Substitutions in a minibinder against a bacterial thioesterase domain-containing protein

A histidine lies on the strands of this bacterial thioesterase domain-containing protein, near a glutamate and a short loop. A helical minibinder of 90 residues faces this surface with its first two helices. All structures and binding effects here are computed rather than measured, and may be mistaken.

Target sequence: MSDLTQEMTLNVISIFDNYQIELAEKGHLILSTEVTETALNYYGNAHGGYLFTLCDQVGGLVARTTGVESVTLQANANYLKAGHKGDKLMVEGRLVHGGRTTQVVDVTIHNQTGALLTKTSLTMFVTGRRHNG

Starting binder sequence: MTKRQALIKFILQMRDELGDEVERVFKVAFEEYEEVKRNLDEMSPSEVIEAMRRVLEKILAVVDDEDIKRRARRAFRDFVKRMREIEAAQ

The two are predicted to dock like this:
Amino acid sequence: MSDLTQEMTLNVISIFDNYQIELAEKGHLILSTEVTETALNYYGNAHGGYLFTLCDQVGGLVARTTGVESVTLQANANYLKAGHKGDKLMVEGRLVHGGRTTQVVDVTIHNQTGALLTKTSLTMFVTGRRHNG
Amino acid sequence: MTKRQALIKFILQMRDELGDEVERVFKVAFEEYEEVKRNLDEMSPSEVIEAMRRVLEKILAVVDDEDIKRRARRAFRDFVKRMREIEAAQ
């Protein structure tokens, strides 16, 4: 009847299968995406990890708009409102500090009505200069 | 600048200008805006301006605050200027 081992499952998370880069400028990037079934947690809301991964990827892309390659050194995320299946998310990253070895990027996620769902601050560690090539 | 970038800058400016009103206002115009976004590549700059003018009219119809209306109209004028510059460069 009750078998906890069989009840313990992970949701498959599909990230970046439906996204659009809406704007990319030096230090500023906007990404849009729609929350689909595979991004939901057990409660039917957008998974915190899915939202965080969007923020982390956008943070890295913002660093790339400044000509550097980077890795995330630290991140702090606040989940302020639930996301739901079908939500059209706008993920906005802005460079707030552009140091030689570290950059700080603020990333927000808003839904289709402009409500703020997630606010993340990321510190990026610069690992190199991007080569055009 | 592309038509899409101009449209996004308009939406960001509106989001900032509307503050606490943003959820209520964006709900009114969301479907119309999404249709413009879906068809954007096939639309001329002039067609985009007219479609977004209709979106603005729906927004203004539900806003009571004259200061917010004024800021929304300014955001739209900035958008039109960007779209005209795109048109002129083609």

Each round modifies the working design, the best binder found up to that point.

Round 1. Note on Gln5Glu + Glu23Pro + Lys37Val + Val48Ile: predicted binding goes down. In the starting binder, Gln5 rests on target Leu23, while Glu23 forms a salt bridge with target Lys81 and touches Ala115. Binder Lys37 and Val48 make no lasting contact. The variant cannot be placed reliably. Proline removes a charge and may distort helix 2, but its share of the loss is unknown. The starting design stays.

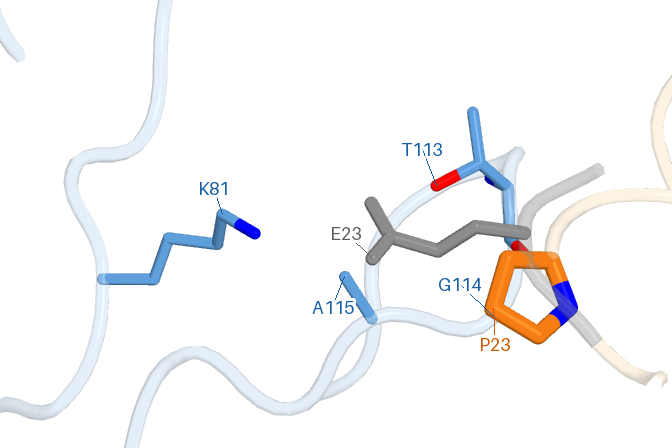
Glu23Pro near target Lys81 and Ala115, with the old side chain gray, the new one orange and target residues blue. The close-ups each come from a single predicted structure, whose polar contacts are dashed; a bond that most other predictions lack is treated as absent in the text.

Round 2. The Phe30Val variant's engagement with the target is predicted to intensify. This helix 2 position lies against target Gln112 both before and after. The contacts do not explain the gain, though a compact side chain may sit more easily than a ring beside this polar loop residue. Val30 enters the working design.

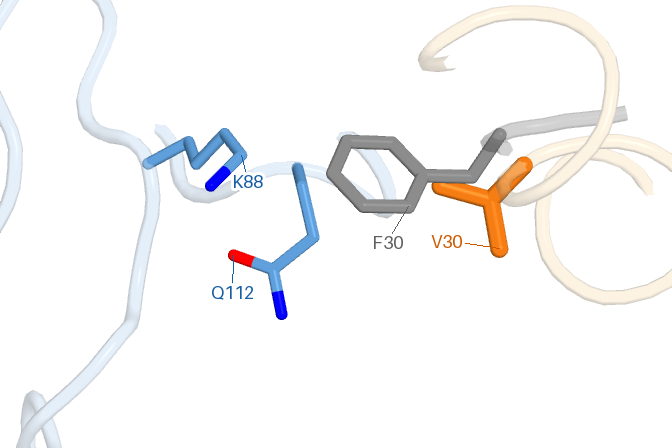
Phe30Val beside target Lys88 and Gln112.

Round 3. Relative to the working design, Glu34Asp weakens the modelled association with the target. On helix 2, Glu34 leans against target Lys88, and the shorter aspartate forms a salt bridge with that lysine instead. The ion pair apparently does not make up for the longer side chain's packing, perhaps because water competes well for surface charges. Glu34 is kept.

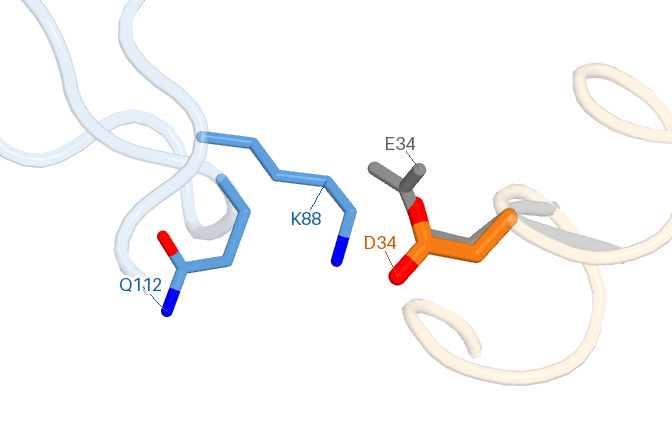
Glu34Asp with target Lys88 and Gln112.

Round 4. Arg4Ile + Arg15Tyr + Lys27Gln + Val30Asn: computed binding deteriorates sharply versus the working design. On helix 1, Arg4 normally pairs with target Glu22 and hydrogen-bonds to Gln20, while Arg15 pairs with target Glu92 and hydrogen-bonds to His110. On helix 2, Lys27 grazes target Thr113 and Val30 meets target Gln112. No dependable pose emerges for the variant. Losing both arginines is a plausible cause, although no substitution is isolated. All are dropped.

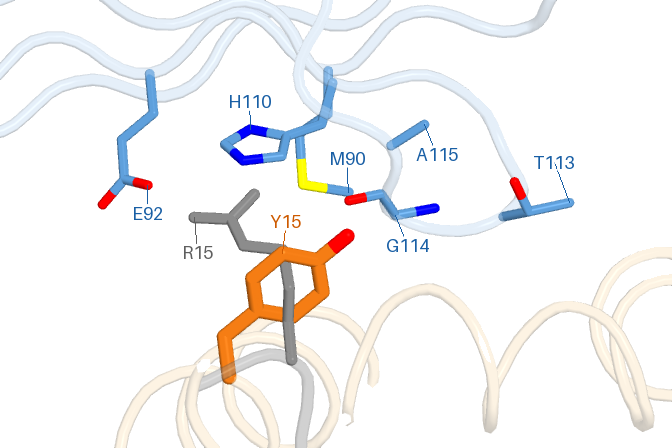
Arg15Tyr near target Glu92 and His110, with the variant overlaid on the earlier design's pose.

Round 5. Following Lys81Arg, the binder–target complex shows essentially unchanged predicted binding. This is the binder's own Lys81, on helix 4, distinct from the target lysine of the same number. Neither side chain holds a contact with the target, and the positive charge is conserved, which fits a neutral result. The substitution is not adopted.

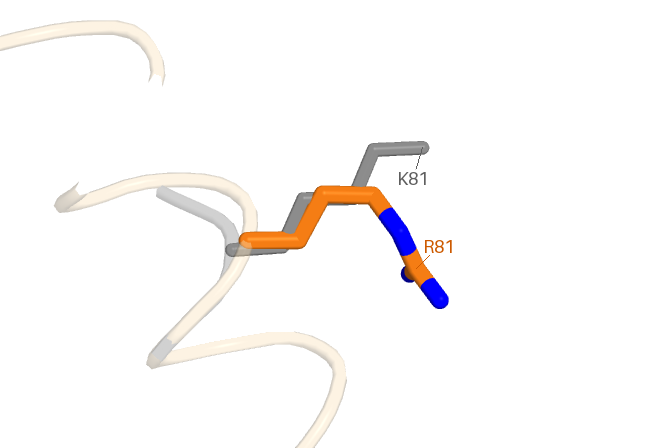
Binder Lys81Arg, with no target residue near enough to draw.

Round 6. Note on Phe26Leu: modelled binding goes down. Phe26, on helix 2, lies against Thr113 of the target loop, and leucine keeps that partner. The broad, flat ring may fit better in this version of the binder, but the contacts alone do not show why. The working design is unchanged.

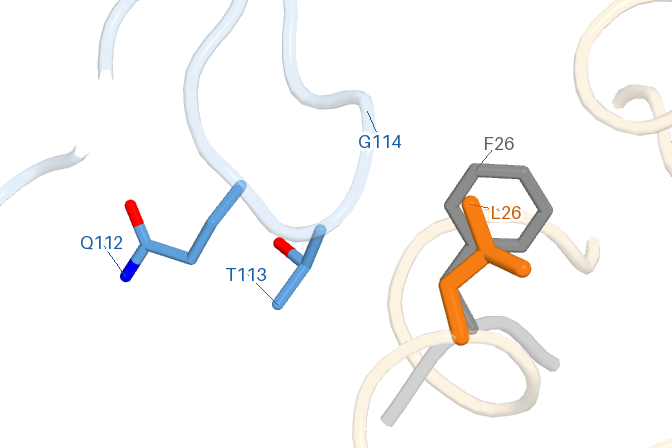
Phe26Leu facing target Gln112, Thr113 and Gly114.

Round 7. The Leu12Ala variant's engagement with the target is expected to fade. Leu12 reaches from helix 1 to the hydrophobic target residues Ile30 and Met90, whereas alanine only brushes target Ile30, Glu92 and Arg94. Binder Ile8 picks up target Met90, and binder Asp16 pairs with target Arg94. However, binder Arg4 loses its packing on target Gln20 and Glu22, and binder Arg15 its hydrogen bond to target His110. A methyl group seems too small to cover this patch, and Leu12 stays.

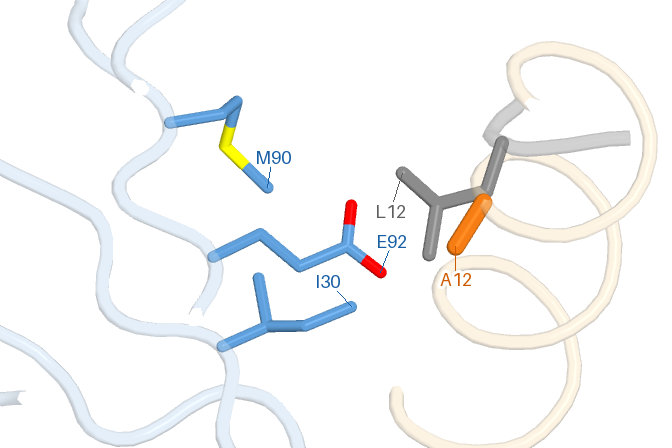
Leu12Ala over target Ile30, Met90 and Glu92.

Round 8. Relative to the working design, Arg4Glu + Leu12Ile + Arg15Ile + Val30Met greatly weakens the predicted association. The variant's placement is uncertain, so only the former contacts offer clues. Binder Glu4 would bring a like charge toward target Glu22, and binder Ile15 could neither pair with target Glu92 nor hydrogen-bond to His110. The other substitutions reshape side chains facing target Ile30, Met90 and Gln112. Their effects cannot be separated, and none is kept.

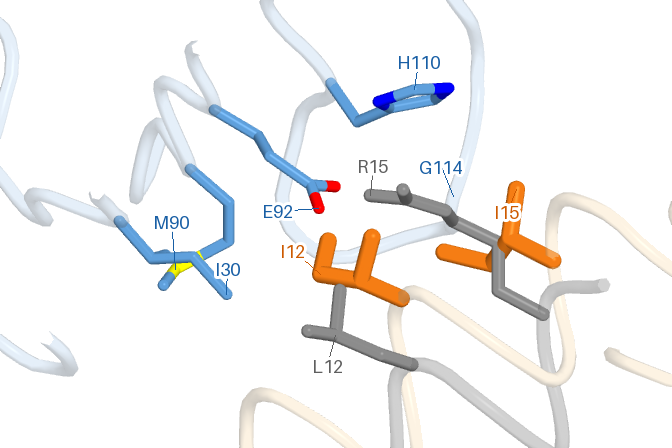
Arg15Ile + Leu12Ile near target Ile30, Met90, Glu92 and His110.

Round 9. Phe26Tyr: predicted binding deteriorates versus the working design. The ring still rests on target Thr113, but its added hydroxyl gains no hydrogen bond to the target. Partly shielding an unpaired polar group from water may account for the cost. Tyrosine is not carried forward.

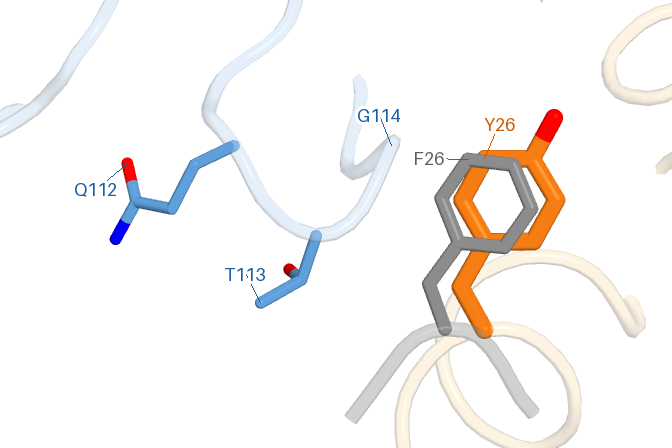
Phe26Tyr alongside target Gln112, Thr113 and Gly114.

Round 10. Following Glu23Val, the modelled complex shows impaired binding. Valine preserves this helix 2 position's contact with target Ala115 but gives up the salt bridge to target Lys81. Since the packing partner remains, the missing charge is the likeliest explanation. Glu23 is retained.

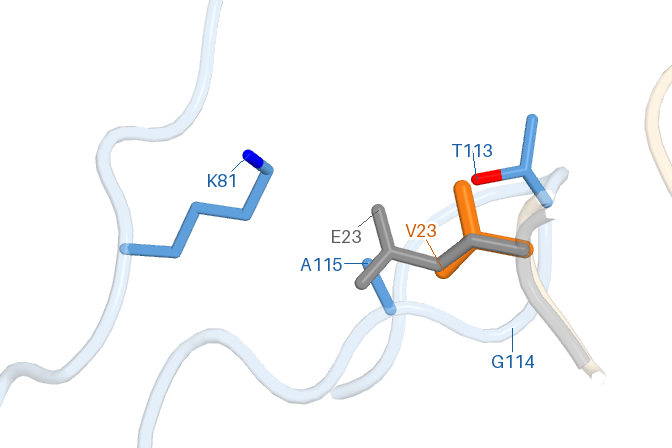
Glu23Val next to target Lys81 and Ala115.

Round 11. Note on Arg15Ala: computed binding goes down. Arginine pairs with target Glu92 and both lies against and hydrogen-bonds to His110, while alanine reaches only target Gly114. Binder Gln5, Lys9 and Leu12 gain contacts with the target's Glu22 backbone, Leu23 and His110, respectively, but binder Arg4 and Phe26 lose packing. These adjustments appear unable to replace a long, charged side chain that links neighboring target residues. Arg15 stays.

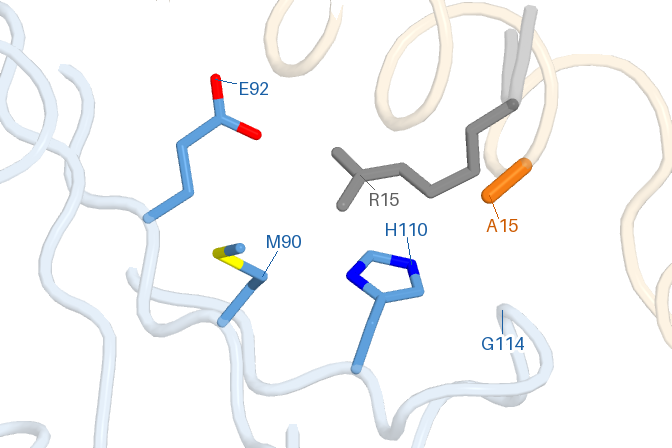
Arg15Ala among target Glu92, His110 and Gly114.

Round 12. The Leu40Val variant's engagement with the target is predicted to intensify. Neither residue at this helix 2 position makes a persistent target contact. Elsewhere, binder Tyr33 gains a hydrogen bond to the target's Gln112 backbone, and binder Lys9 and Arg15 settle against target Leu23 and Gly114, respectively. Binder Arg4 loses its packing on target Glu22. The benefit is presumably indirect, perhaps through a shift in how the helices sit together. Val40 joins the working design.

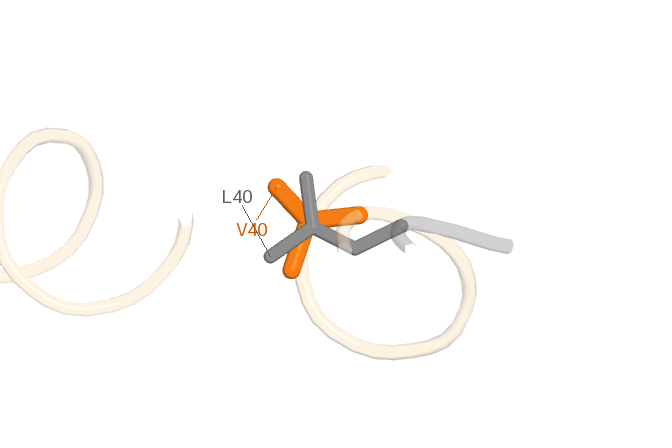
Leu40Val, with no target residue within drawing range.

Round 13. Relative to the working design, Leu12Glu + Arg15Glu + Glu23Asn + Phe26Leu severely weakens the computed association. No trustworthy pose is found. In the previous arrangement, binder Glu12 would put a charge on target Ile30, binder Glu15 would repel target Glu92, and binder Asn23 would forfeit the salt bridge to target Lys81. The ring on target Thr113 also goes. Several of these mismatches probably contribute, and the set is discarded.

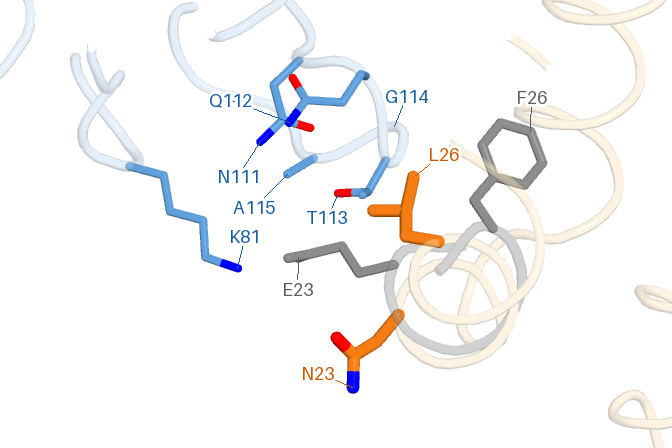
Glu23Asn + Phe26Leu near target Lys81, Thr113 and Ala115, with the variant superimposed on the earlier design's pose.

Round 14. Ile8Tyr: modelled binding deteriorates versus the working design. On helix 1, Ile8 touches target Glu22 and Ile30. Tyrosine keeps both, hydrogen-bonds to that glutamate and extends to target Met90. Meanwhile, binder Leu12 gains target Glu92 and binder Arg15 leaves target Gly114. These contacts do not readily explain the decline, though the larger ring may be awkward to accommodate in its present surroundings. The working design is unchanged.

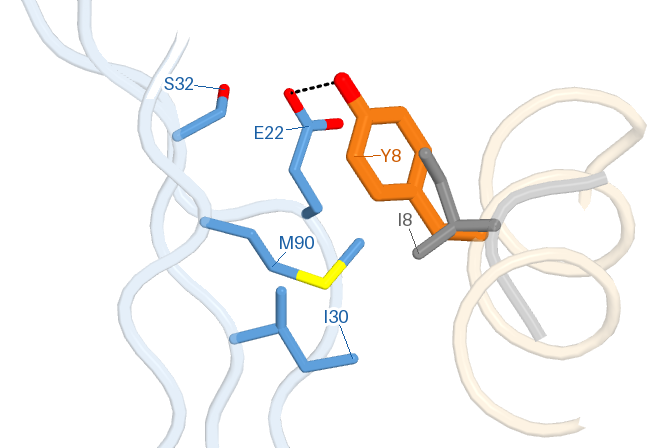
Ile8Tyr with target Glu22, Ile30 and Met90.

Round 15. Following Glu42Ser, the complex shows about the same predicted binding. This helix 2 position has no regular target partner as either glutamate or serine. Binder Arg4 regains its packing on target Glu22, without evident benefit. Glu42 remains.

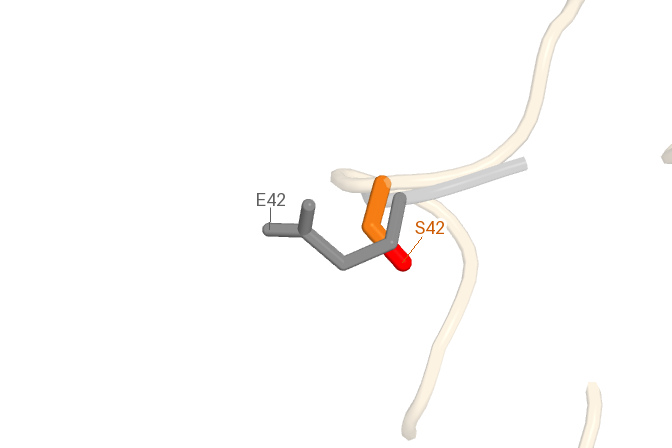
Glu42Ser, with no target residue close enough to appear.

Round 16. Note on Lys9Ile + Leu12Ile + Val22Leu + Val30Leu: predicted binding goes down steeply. The binder takes a different pose. Its position 9 trades target Leu23 and a salt bridge with Glu25 for Met90 and Gln112, while position 12 moves from target Ile30 to Ser32 and Lys88. Binder positions 22 and 30 lose their hold on the target's Gln112–Gly114 loop. Removing a charge pair while reshaping hydrophobic side chains may undo the original alignment, but no single cause is established. None is adopted.

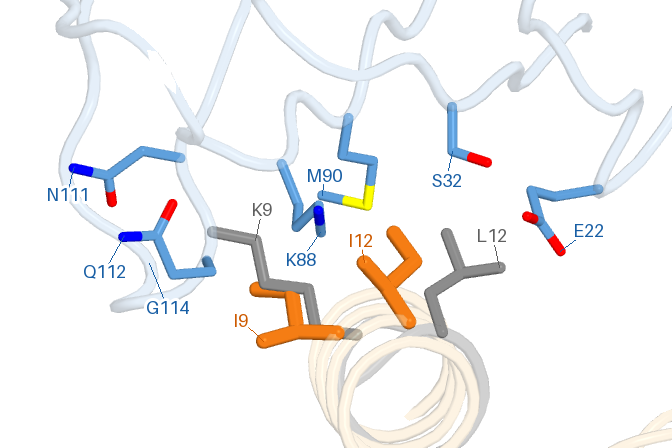
Leu12Ile + Lys9Ile near target Ser32, Lys88, Met90 and Gln112, with the old binder laid onto the new pose.

Round 17. The Ile8Tyr + Ile11Leu + Phe26Leu + Ala72Leu variant's engagement with the target is expected to intensify. Where Ile8 touches target Glu22 and Ile30, Tyr8 lies on Glu22 and Met90 and hydrogen-bonds to the glutamate. Binder Leu11 newly skims target Met90, Leu26 stays on target Thr113, and position 72 on helix 4 remains out of contact. Binder Arg4 and Leu12 gain packing on target Glu22 and Glu92, respectively, while binder Arg15 leaves target Gly114. Ile8Tyr and Phe26Leu each fare worse alone, so context seems to matter: Leu11 or Leu72 may adjust the helical bundle to suit them. All four are carried forward, with no individual credit.

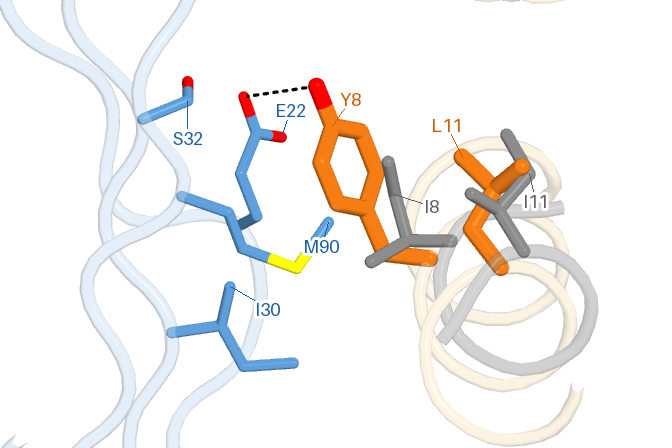
Ile8Tyr + Ile11Leu beside target Glu22, Ile30 and Met90.

Round 18. Relative to the working design, Glu23Leu greatly weakens the predicted association. Glutamate pairs with target Lys81 and rests on Ala115, whereas the leucine variant has no reliable placement. Together with Glu23Val, this suggests that a hydrophobic side chain cannot stand in for the charge here. Glu23 stays.

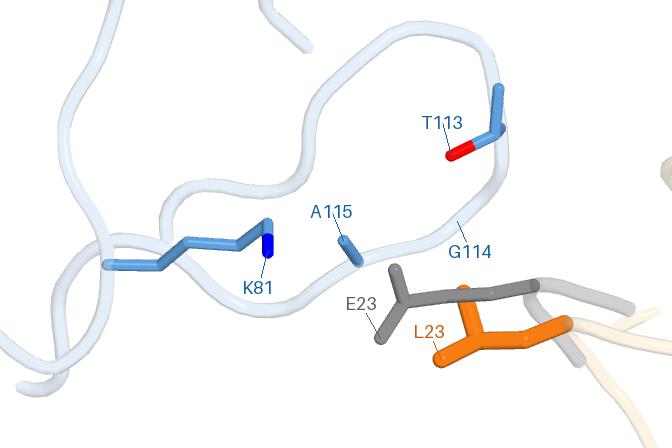
Glu23Leu near target Lys81 and Ala115.

The best design overall comes from round 17 and carries Ile8Tyr + Ile11Leu + Phe26Leu + Phe30Val + Leu40Val + Ala72Leu. It is predicted to bind far better than the starting binder, and its interface is modelled with confidence.

Final binder sequence: MTKRQALYKFLLQMRDELGDEVERVLKVAVEEYEEVKRNVDEMSPSEVIEAMRRVLEKILAVVDDEDIKRRLRRAFRDFVKRMREIEAAQ

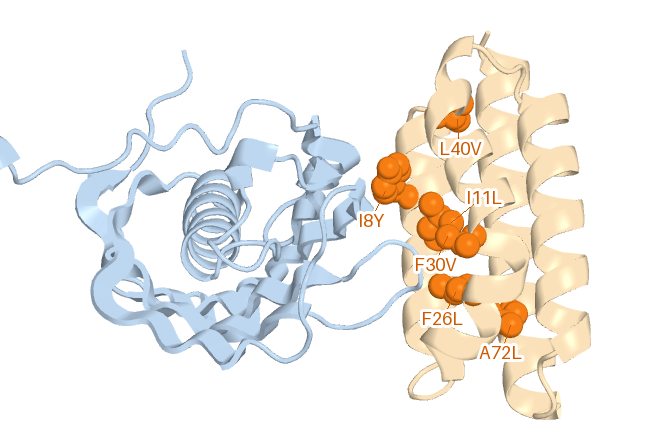
The whole final complex, with the target pale blue, the binder pale orange and side chains that differ from the start as orange spheres.

Against this target, the predictions favor complementary charges around hydrophobic packing. Single substitutions best support binder Arg15 for target Glu92 and His110, binder Glu23 for target Lys81, and a leucine-sized side chain at binder position 12, over the strands. Binder Arg4 and Lys9 pair with target Glu22 and Glu25, though they are varied only in groups.

Along the target loop, the predictions favor compact valine over phenylalanine at binder position 30, a nonpolar residue at 26 and glutamate over aspartate at 34, with binder Val22 and Tyr33 also in contact. Binder Tyr8 and Leu26 are favored only in combination with Leu11 and Leu72, and Val40 suggests that positions outside the interface deserve attention. The changes to avoid are removing the charge at binder position 15 or 23, shrinking position 12 to alanine, and adding an unpaired hydroxyl at 26.